# Mutations in a minibinder against a Cellvibrionaceae acyl-CoA thioesterase

Target sequence: MHPLLQDCCFVYPLKIHWGDMDAFQHVNNTQYFRYFEHARMGHFEQIGLMDLLETHNQSAIIAEIRCRFKAPLTYPDNIWIGVQVADLQKDQFTHRYTVVSERLNRIAAEGDARVVFYDYSSMGRCDLPPHHYQLLQQQAGAEPPADAGN

Starting minibinder: METLHERQNRLLTDIDVEALPDEVRNAILTGNVVEMFARRITVDTPILFVTAKNGKKYVVRIDRVEQ

The two are predicted to dock like this:
Amino acid sequence: MHPLLQDCCFVYPLKIHWGDMDAFQHVNNTQYFRYFEHARMGHFEQIGLMDLLETHNQSAIIAEIRCRFKAPLTYPDNIWIGVQVADLQKDQFTHRYTVVSERLNRIAAEGDARVVFYDYSSMGRCDLPPHHYQLLQQQAGAEPPADAGN
Amino acid sequence: METLHERQNRLLTDIDVEALPDEVRNAILTGNVVEMFARRITVDTPILFVTAKNGKKYVVRIDRVEQ
């Protein structure tokens, strides 16, 4: 594991594709949100969140997402997208993303996404099931804030 | 339900660069962006904030008009 990713609970390896670049020969800034999506889905698969739609008629969705660009990515390259869990609450948590470029041997981008939970039966927000909350709590290594009220 | 679920999964991450206003699109295409931030105004309507290297900030609301 790359040293810059040692604090991540999940790491997604990805090969940059030629088509990810725009006419100015850098990976398009909007493409980074799709890189985060790959890592997010991989992490959700690891912890069983992908099953919520079928088992509970519920889904994890993104309320917000951010990327800070530190170095442009270019083809060819291999990158890793590291995931950390932060700010865990009963009904939401934050993914923190770290993008490491093999070619540049550095952090190329950092980001975050606030993940919230939605119940299609009630058409409203919902809490995480207890099992998934406990898994996320172990990965975050922290107690949720008391009386967060979200 | 599968249509709403699929739409919600991609709302903030499936940005059509070609549909953005010219100045924002040019900043993205020339690599002159330091930060992008997207959030929901509604379950179906995203808003995008773009901060350029020169300190200019853009706000783009993307309304989906379908029937």
């Amino acid at each position: 594991m790359h040293p810059l990713l040692q604090d991540c609970c999940f790491v997604y390896p990805l090969k940059i594709h030629w088509g990810d670049m725009d006419a100015f020969q850098h990976v398009n800034n909007t493409q980074y949100f799709r890189y985060f999506e790959h890592a997010r889905m991989g992490h959700f698969e690891q912890i069983g969140l992908m099953d919520l739609l079928e088992t509970h008629n519920q889904s994890a969705i993104i309320a917000e997402i951010r990327c800070r660009f530190k170095a442009p990515l270019t083809y060819p390259d291999n990158i890793w997208i590291g995931v950390q869990v932060a700010d865990l609450q009963k009904d939401q948590f934050t993914h923190r993303y770290t993008v490491v470029s093999e070619r540049l041997n550095r952090i190329a981008a950092e980001g975050d996404a606030r993940v919230v939970f939605y119940d299609y039966s009630s058409m409203g927000r919902c809490d995480l099931p207890p099992h998934h909350y406990q898994l996320l709590q172990q990965q975050a290594g922290a107690e949720p804030p008391a009386d967060a009220g979200n | 339900m599968e249509t709403l679920h699929e739409r919600q999964n991609r709302l903030l991450t499936d940005i059509d660069v070609e549909a953005l206003p010219d100045e924002v699109r040019n900043a993205i295409l020339t690599g002159n962006v330091v930060e992008m931030f997207a959030r929901r105004i509604t379950v179906d309507t995203p808003i995008l904030f773009v901060t350029a290297k020169n300190g200019k900030k853009y706000v783009v609301r993307i309304d989906r008009v379908e029937q």

All structures and binding effects here are a model's predictions, plausible at best, and none has been measured.

## Step 1: Gln8Tyr and Ala27Leu

In the binder's first helix, Gln8 rests against target Ile61 and hydrogen-bonds to target Tyr120. Ala27, in the second helix, has no stable target contact.

The pair is predicted to improve binding and becomes the running best. Tyr8 lies against target Ile61, Tyr118 and Tyr120, while Leu27 stays off the interface. An aromatic ring probably suits this hydrophobic patch, although neither mutation is tested alone.

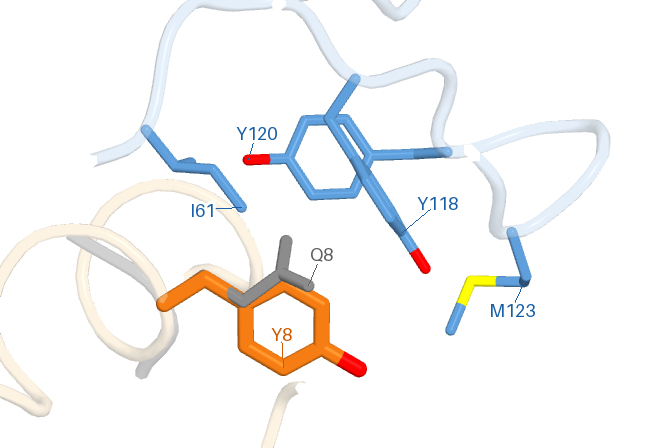
Gln8Tyr beside target Ile61, Tyr118, Tyr120 and Met123, with the old side chain gray, the new one orange and target residues blue. These views use one predicted model apiece and draw its polar contacts as dashes; only those that persist from model to model count as bonds in the text.

## Step 2: Leu29Phe and Phe37Asn

Binder Leu29, in the second helix, touches target Asp22 and Phe24. Phe37, in the binder's first strand, covers target Glu64 and Arg66.

The variant underperforms by a wide margin in silico and is dropped. The binder shifts, and neither new residue holds a contact. Lost aromatic cover at 37 or crowding at 29 could be responsible.

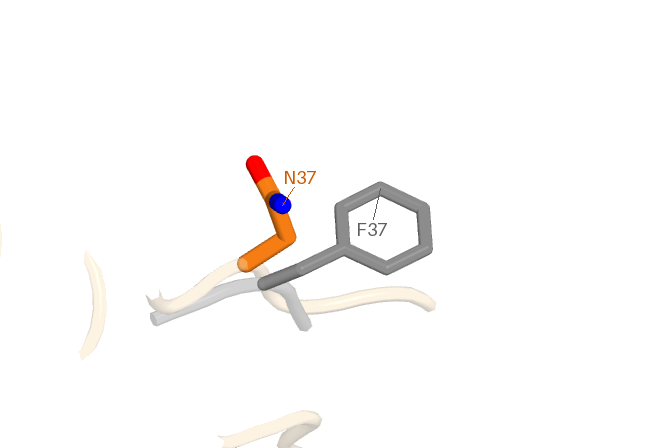
Phe37Asn, with the old binder laid onto the new pose.

## Step 3: Glu35Gln and Arg40Phe

In the binder's first strand, Glu35 forms salt bridges with target Arg66 and Arg68, and Arg40 hydrogen-bonds to the backbone of target Ile62 and Ala63.

Predicted binding is essentially unchanged, and the running best stands. Gln35 still lies against both arginines without salt bridges, while Phe40 only grazes its neighbors. New contacts from binder Leu4 and His5 may compensate.

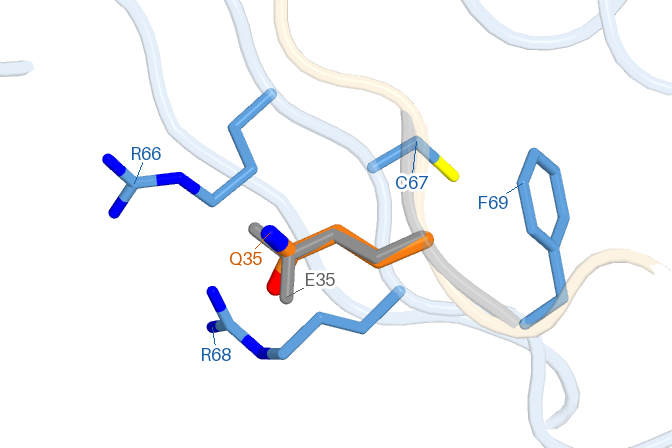
Glu35Gln near target Arg66 and Arg68.

## Step 4: Val43Pro

Val43, in a binder loop, touches target Tyr118. The predicted effect is neutral, and the mutation is not kept. Pro43 gives up the contact, which suggests that it contributes little.

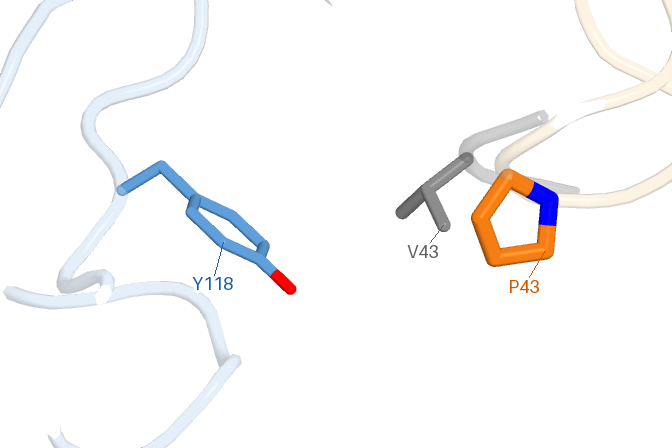
Val43Pro near target Tyr118.

## Step 5: Ile28Thr

Ile28, in the binder's second helix, only brushes target Asp22, Asn28, Asn29 and Thr30.

The variant is expected to be a much weaker binder and is discarded. Thr28 has no lasting contact, the pose moves, and distant interactions disappear, including binder Glu35's salt bridge with target Arg68. The faint original contacts do not explain so large an effect.

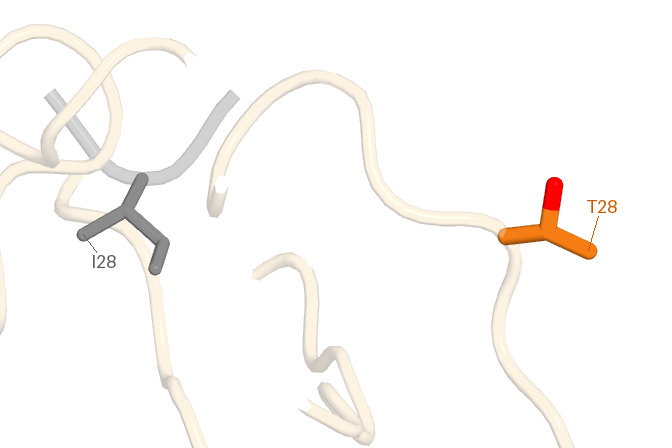
Ile28Thr, with the old binder laid onto the new pose.

## Step 6: Leu12Gly and Ile28Ser

Leu12, in the binder's first helix, sits against target Ile62, Ala63 and Glu64, while binder Ile28 lightly touches the region around target Asn29.

The pair performs on a par with the running best in silico and is not adopted. Gly12 makes little contact, but binder Leu11 now reaches target Ile62 and Glu64, perhaps substituting for it. Ser28 hydrogen-bonds to target Asn29, so polarity alone seems unlikely to explain the threonine result.

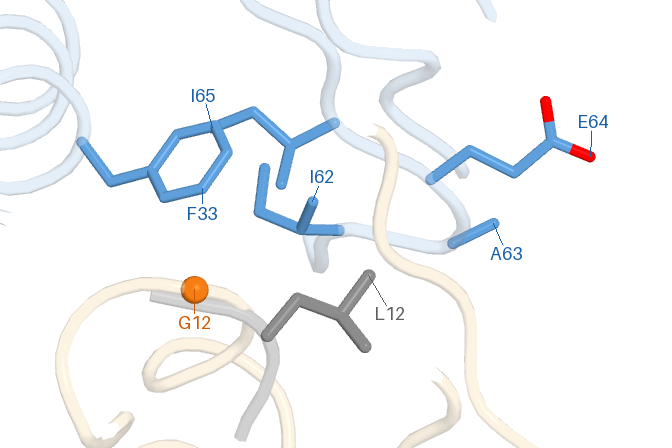
Leu12Gly near target Phe33 and Ile62 through Ile65.

## Step 7: Ile28Val

This mutation shortens binder Ile28, at the fringe of target Asp22 and Asn28 through Thr30. By the model, binding is about equally likely, so isoleucine stays. Val28 keeps the same light contacts, suggesting that the extra carbon is dispensable.

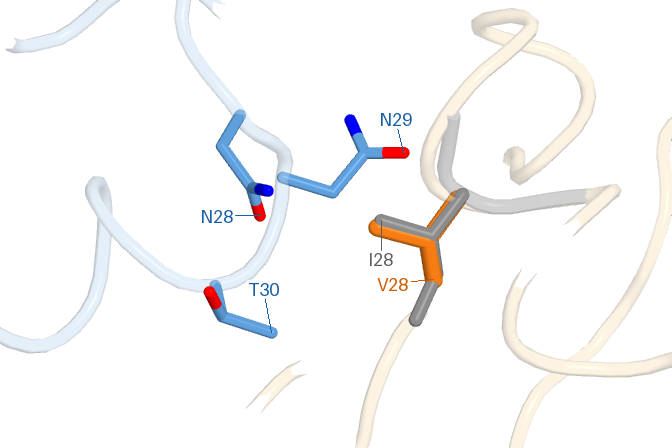
Ile28Val near target Asn28, Asn29 and Thr30.

## Step 8: Val34Ile and Glu35Asp

Binder Val34 pairs its backbone with target Phe69, and its strand neighbor Glu35 bridges target Arg66 and Arg68.

The predicted effect is strongly negative, and both mutations are rejected. The model cannot place the binder reliably. Aspartate keeps the charge but may be too short to lie along the arginines as glutamate and glutamine do. The bulkier Ile34 could also disturb the strand.

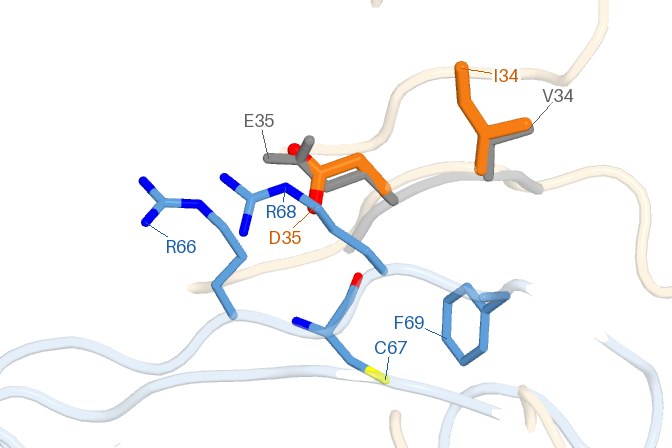
Val34Ile and Glu35Asp laid onto the earlier pose, near target Arg66 through Phe69.

## Step 9: Leu12Glu and Arg39Glu

Binder Leu12 contacts target Ile62 through Glu64, and Arg39, in the binder's first strand, also touches that glutamate.

This variant is far less likely to bind, by the model, and is set aside. No dependable pose emerges. Both mutations put negative charge near target Glu64, so repulsion is plausible, though their shares cannot be separated.

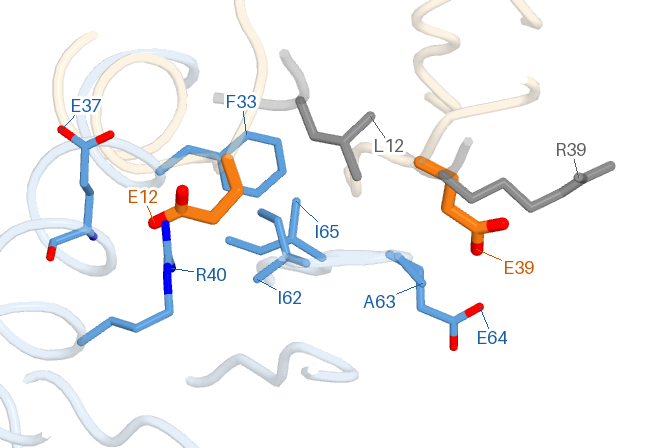
Leu12Glu and Arg39Glu laid onto the earlier pose, near target Phe33, Glu37, Arg40 and Ile62 through Ile65.

## Step 10: Ile15Arg

Ile15, in the loop after the binder's first helix, lies against target Thr30 and Phe33.

Expected binding strength hardly changes, and the running best is retained. Arg15 finds no stable partner, and binder Leu12 leaves the target strand. New contacts, including a backbone hydrogen bond from binder Tyr8 to target Ile62, may offset these losses.

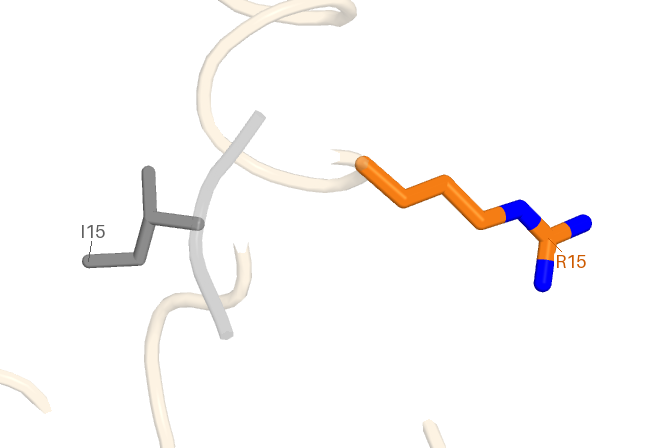
Ile15Arg, with the old binder laid onto the new pose.

## Step 11: Ile15Val and Arg39Leu

Binder Ile15 touches target Thr30 and Phe33, and binder Arg39 touches target Glu64.

Together the mutations are predicted to impair binding severely, and they are dropped. The binder's placement becomes uncertain. Since position 15 tolerates arginine, the loss of positive charge beside target Glu64 is the likelier cause, though it is not isolated.

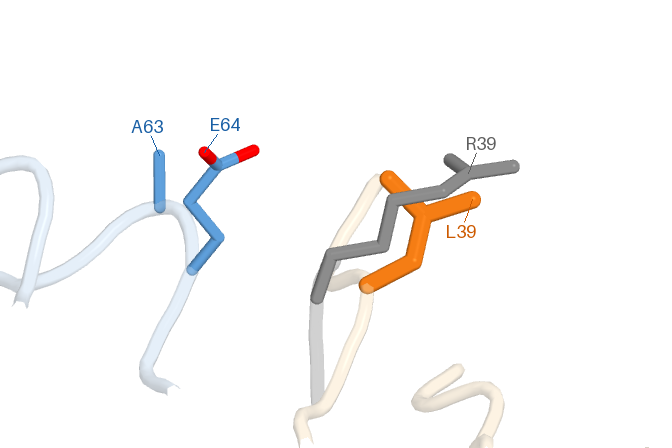
Arg39Leu laid onto the earlier pose, near target Ala63 and Glu64.

## Step 12: Ile28Leu and Arg39Lys

Binder Ile28 skims target Asn29 and its neighbors, while binder Arg39 rests on target Glu64.

The variant roughly matches the running best in silico and does not replace it. Leu28 settles against target Asn29, which binder Met36 no longer touches. Lys39 keeps the contact with target Glu64, consistent with a preference for positive charge there.

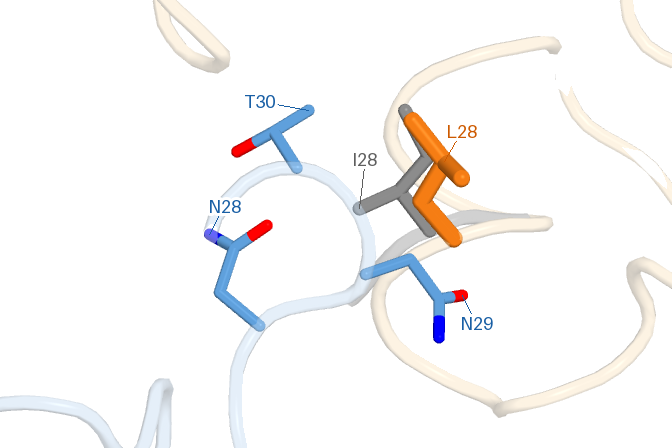
Ile28Leu near target Asn28, Asn29 and Thr30.

## Step 13: Pro46Ala

Pro46, in the binder's second strand, makes no persistent contact with the target.

The variant outperforms the running best in silico and takes its place. Ala46 is also off the interface, but binder Asn9 now touches target Ile61, and binder Arg39 forms a salt bridge with target Glu64. Removing proline restores a backbone NH and may let the binder's sheet settle, an indirect effect.

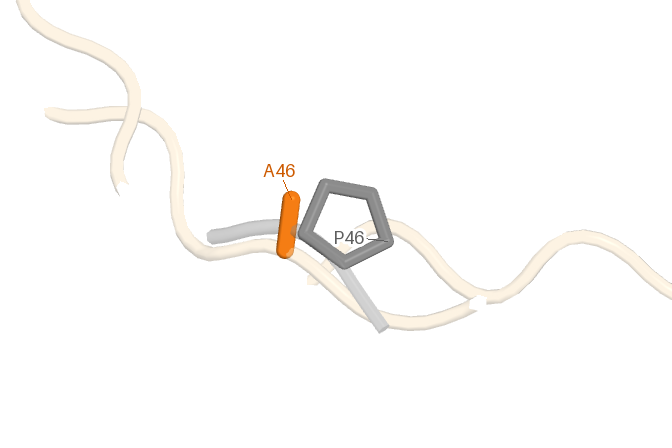
Pro46Ala, with no target residue close enough to draw.

## Step 14: Phe37Tyr

Binder Phe37 lies across target Glu64 and Arg66. The predicted effect is negligible, so phenylalanine remains. Tyr37 preserves both contacts and adds a hydrogen bond to target Glu64, whose benefit may be cancelled by displacing water from the polar groups.

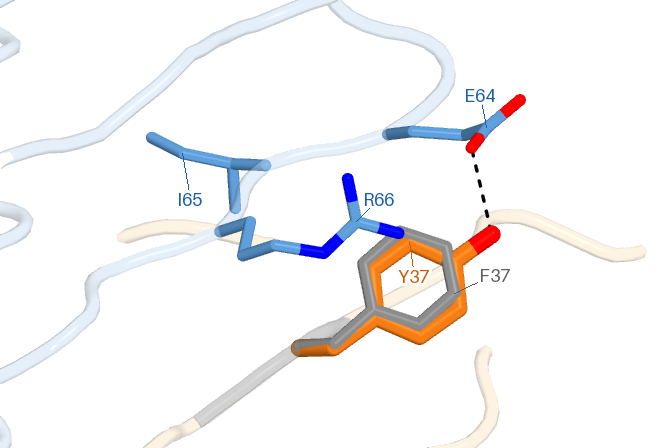
Phe37Tyr near target Glu64, Ile65 and Arg66.

## Step 15: Val17Ile and Phe37Pro

Val17, in a binder loop, touches target Thr30, while binder Phe37 covers target Glu64 and Arg66.

A far weaker binder is expected, and the pair is discarded. The model finds no convincing arrangement. Proline removes the aromatic ring and probably distorts the strand that pairs with the target, although Ile17 may contribute.

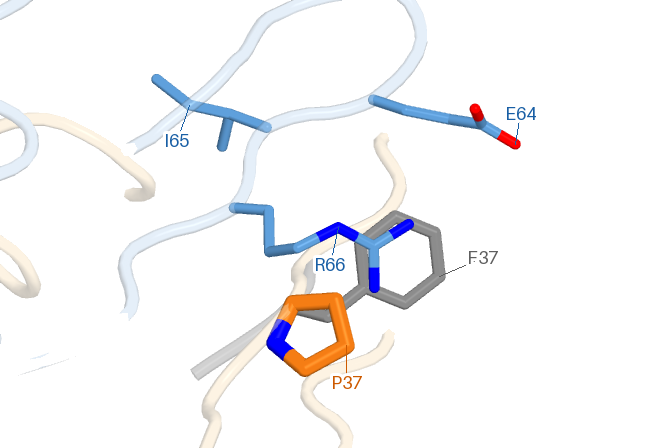
Phe37Pro laid onto the earlier pose, near target Glu64, Ile65 and Arg66.

## Step 16: Ala38Phe

Ala38, in the binder's first strand, shares a backbone hydrogen bond with target Ile65.

Predicted binding stays about level, and the mutation is not carried forward. Phe38 keeps that bond and adds side-chain contact with target Phe33 and Ile65. Binder Arg10 loses its salt bridge with target Glu37, which may cancel the gain.

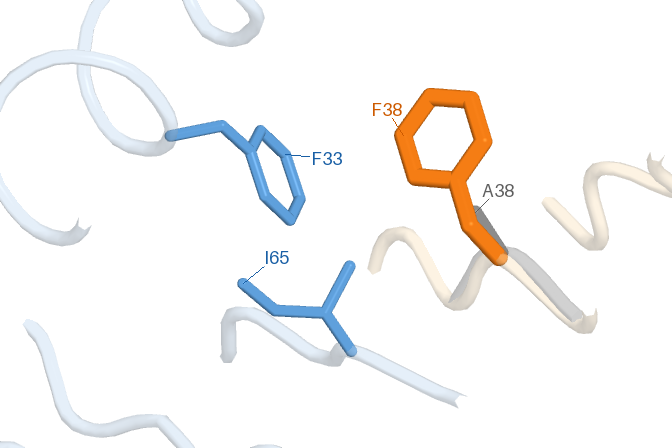
Ala38Phe near target Phe33 and Ile65.

## Final design and target preferences

The best design carries Gln8Tyr, Ala27Leu and Pro46Ala. It is expected to be a much stronger binder than the starting design, and its interface is modelled with confidence.

Final sequence: METLHERYNRLLTDIDVEALPDEVRNLILTGNVVEMFARRITVDTAILFVTAKNGKKYVVRIDRVEQ

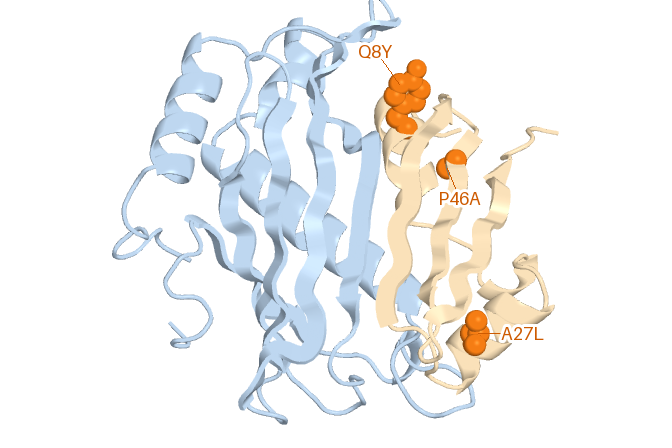
The final complex, with the target pale blue, the binder pale orange and the mutated side chains as orange spheres.

The predictions favor a binder strand that pairs with the target's Ala63 to Phe69 stretch through the backbone at positions 34, 36, 38 and 40. Along it, they favor glutamate or glutamine at 35 for target Arg66 and Arg68, an aromatic ring at 37, and arginine or lysine at 39 for target Glu64. Binder Met36, never varied, contacts target Asn29, Thr30, Phe33 and Phe69.

Beyond the strand, the preferred design sets binder Tyr8 against target Ile61, Tyr118 and Tyr120, and binder Leu29 against target Phe24. It also has alanine in place of proline at 46. Binder positions 12, 15, 38, 40 and 43 each tolerate a substantial change without predicted gain.

The predictions argue against threonine at binder position 28. They also disfavor acidic residues near target Glu64, leucine at 39, asparagine or proline at 37, and aspartate at 35, although these warnings all rest on paired mutations.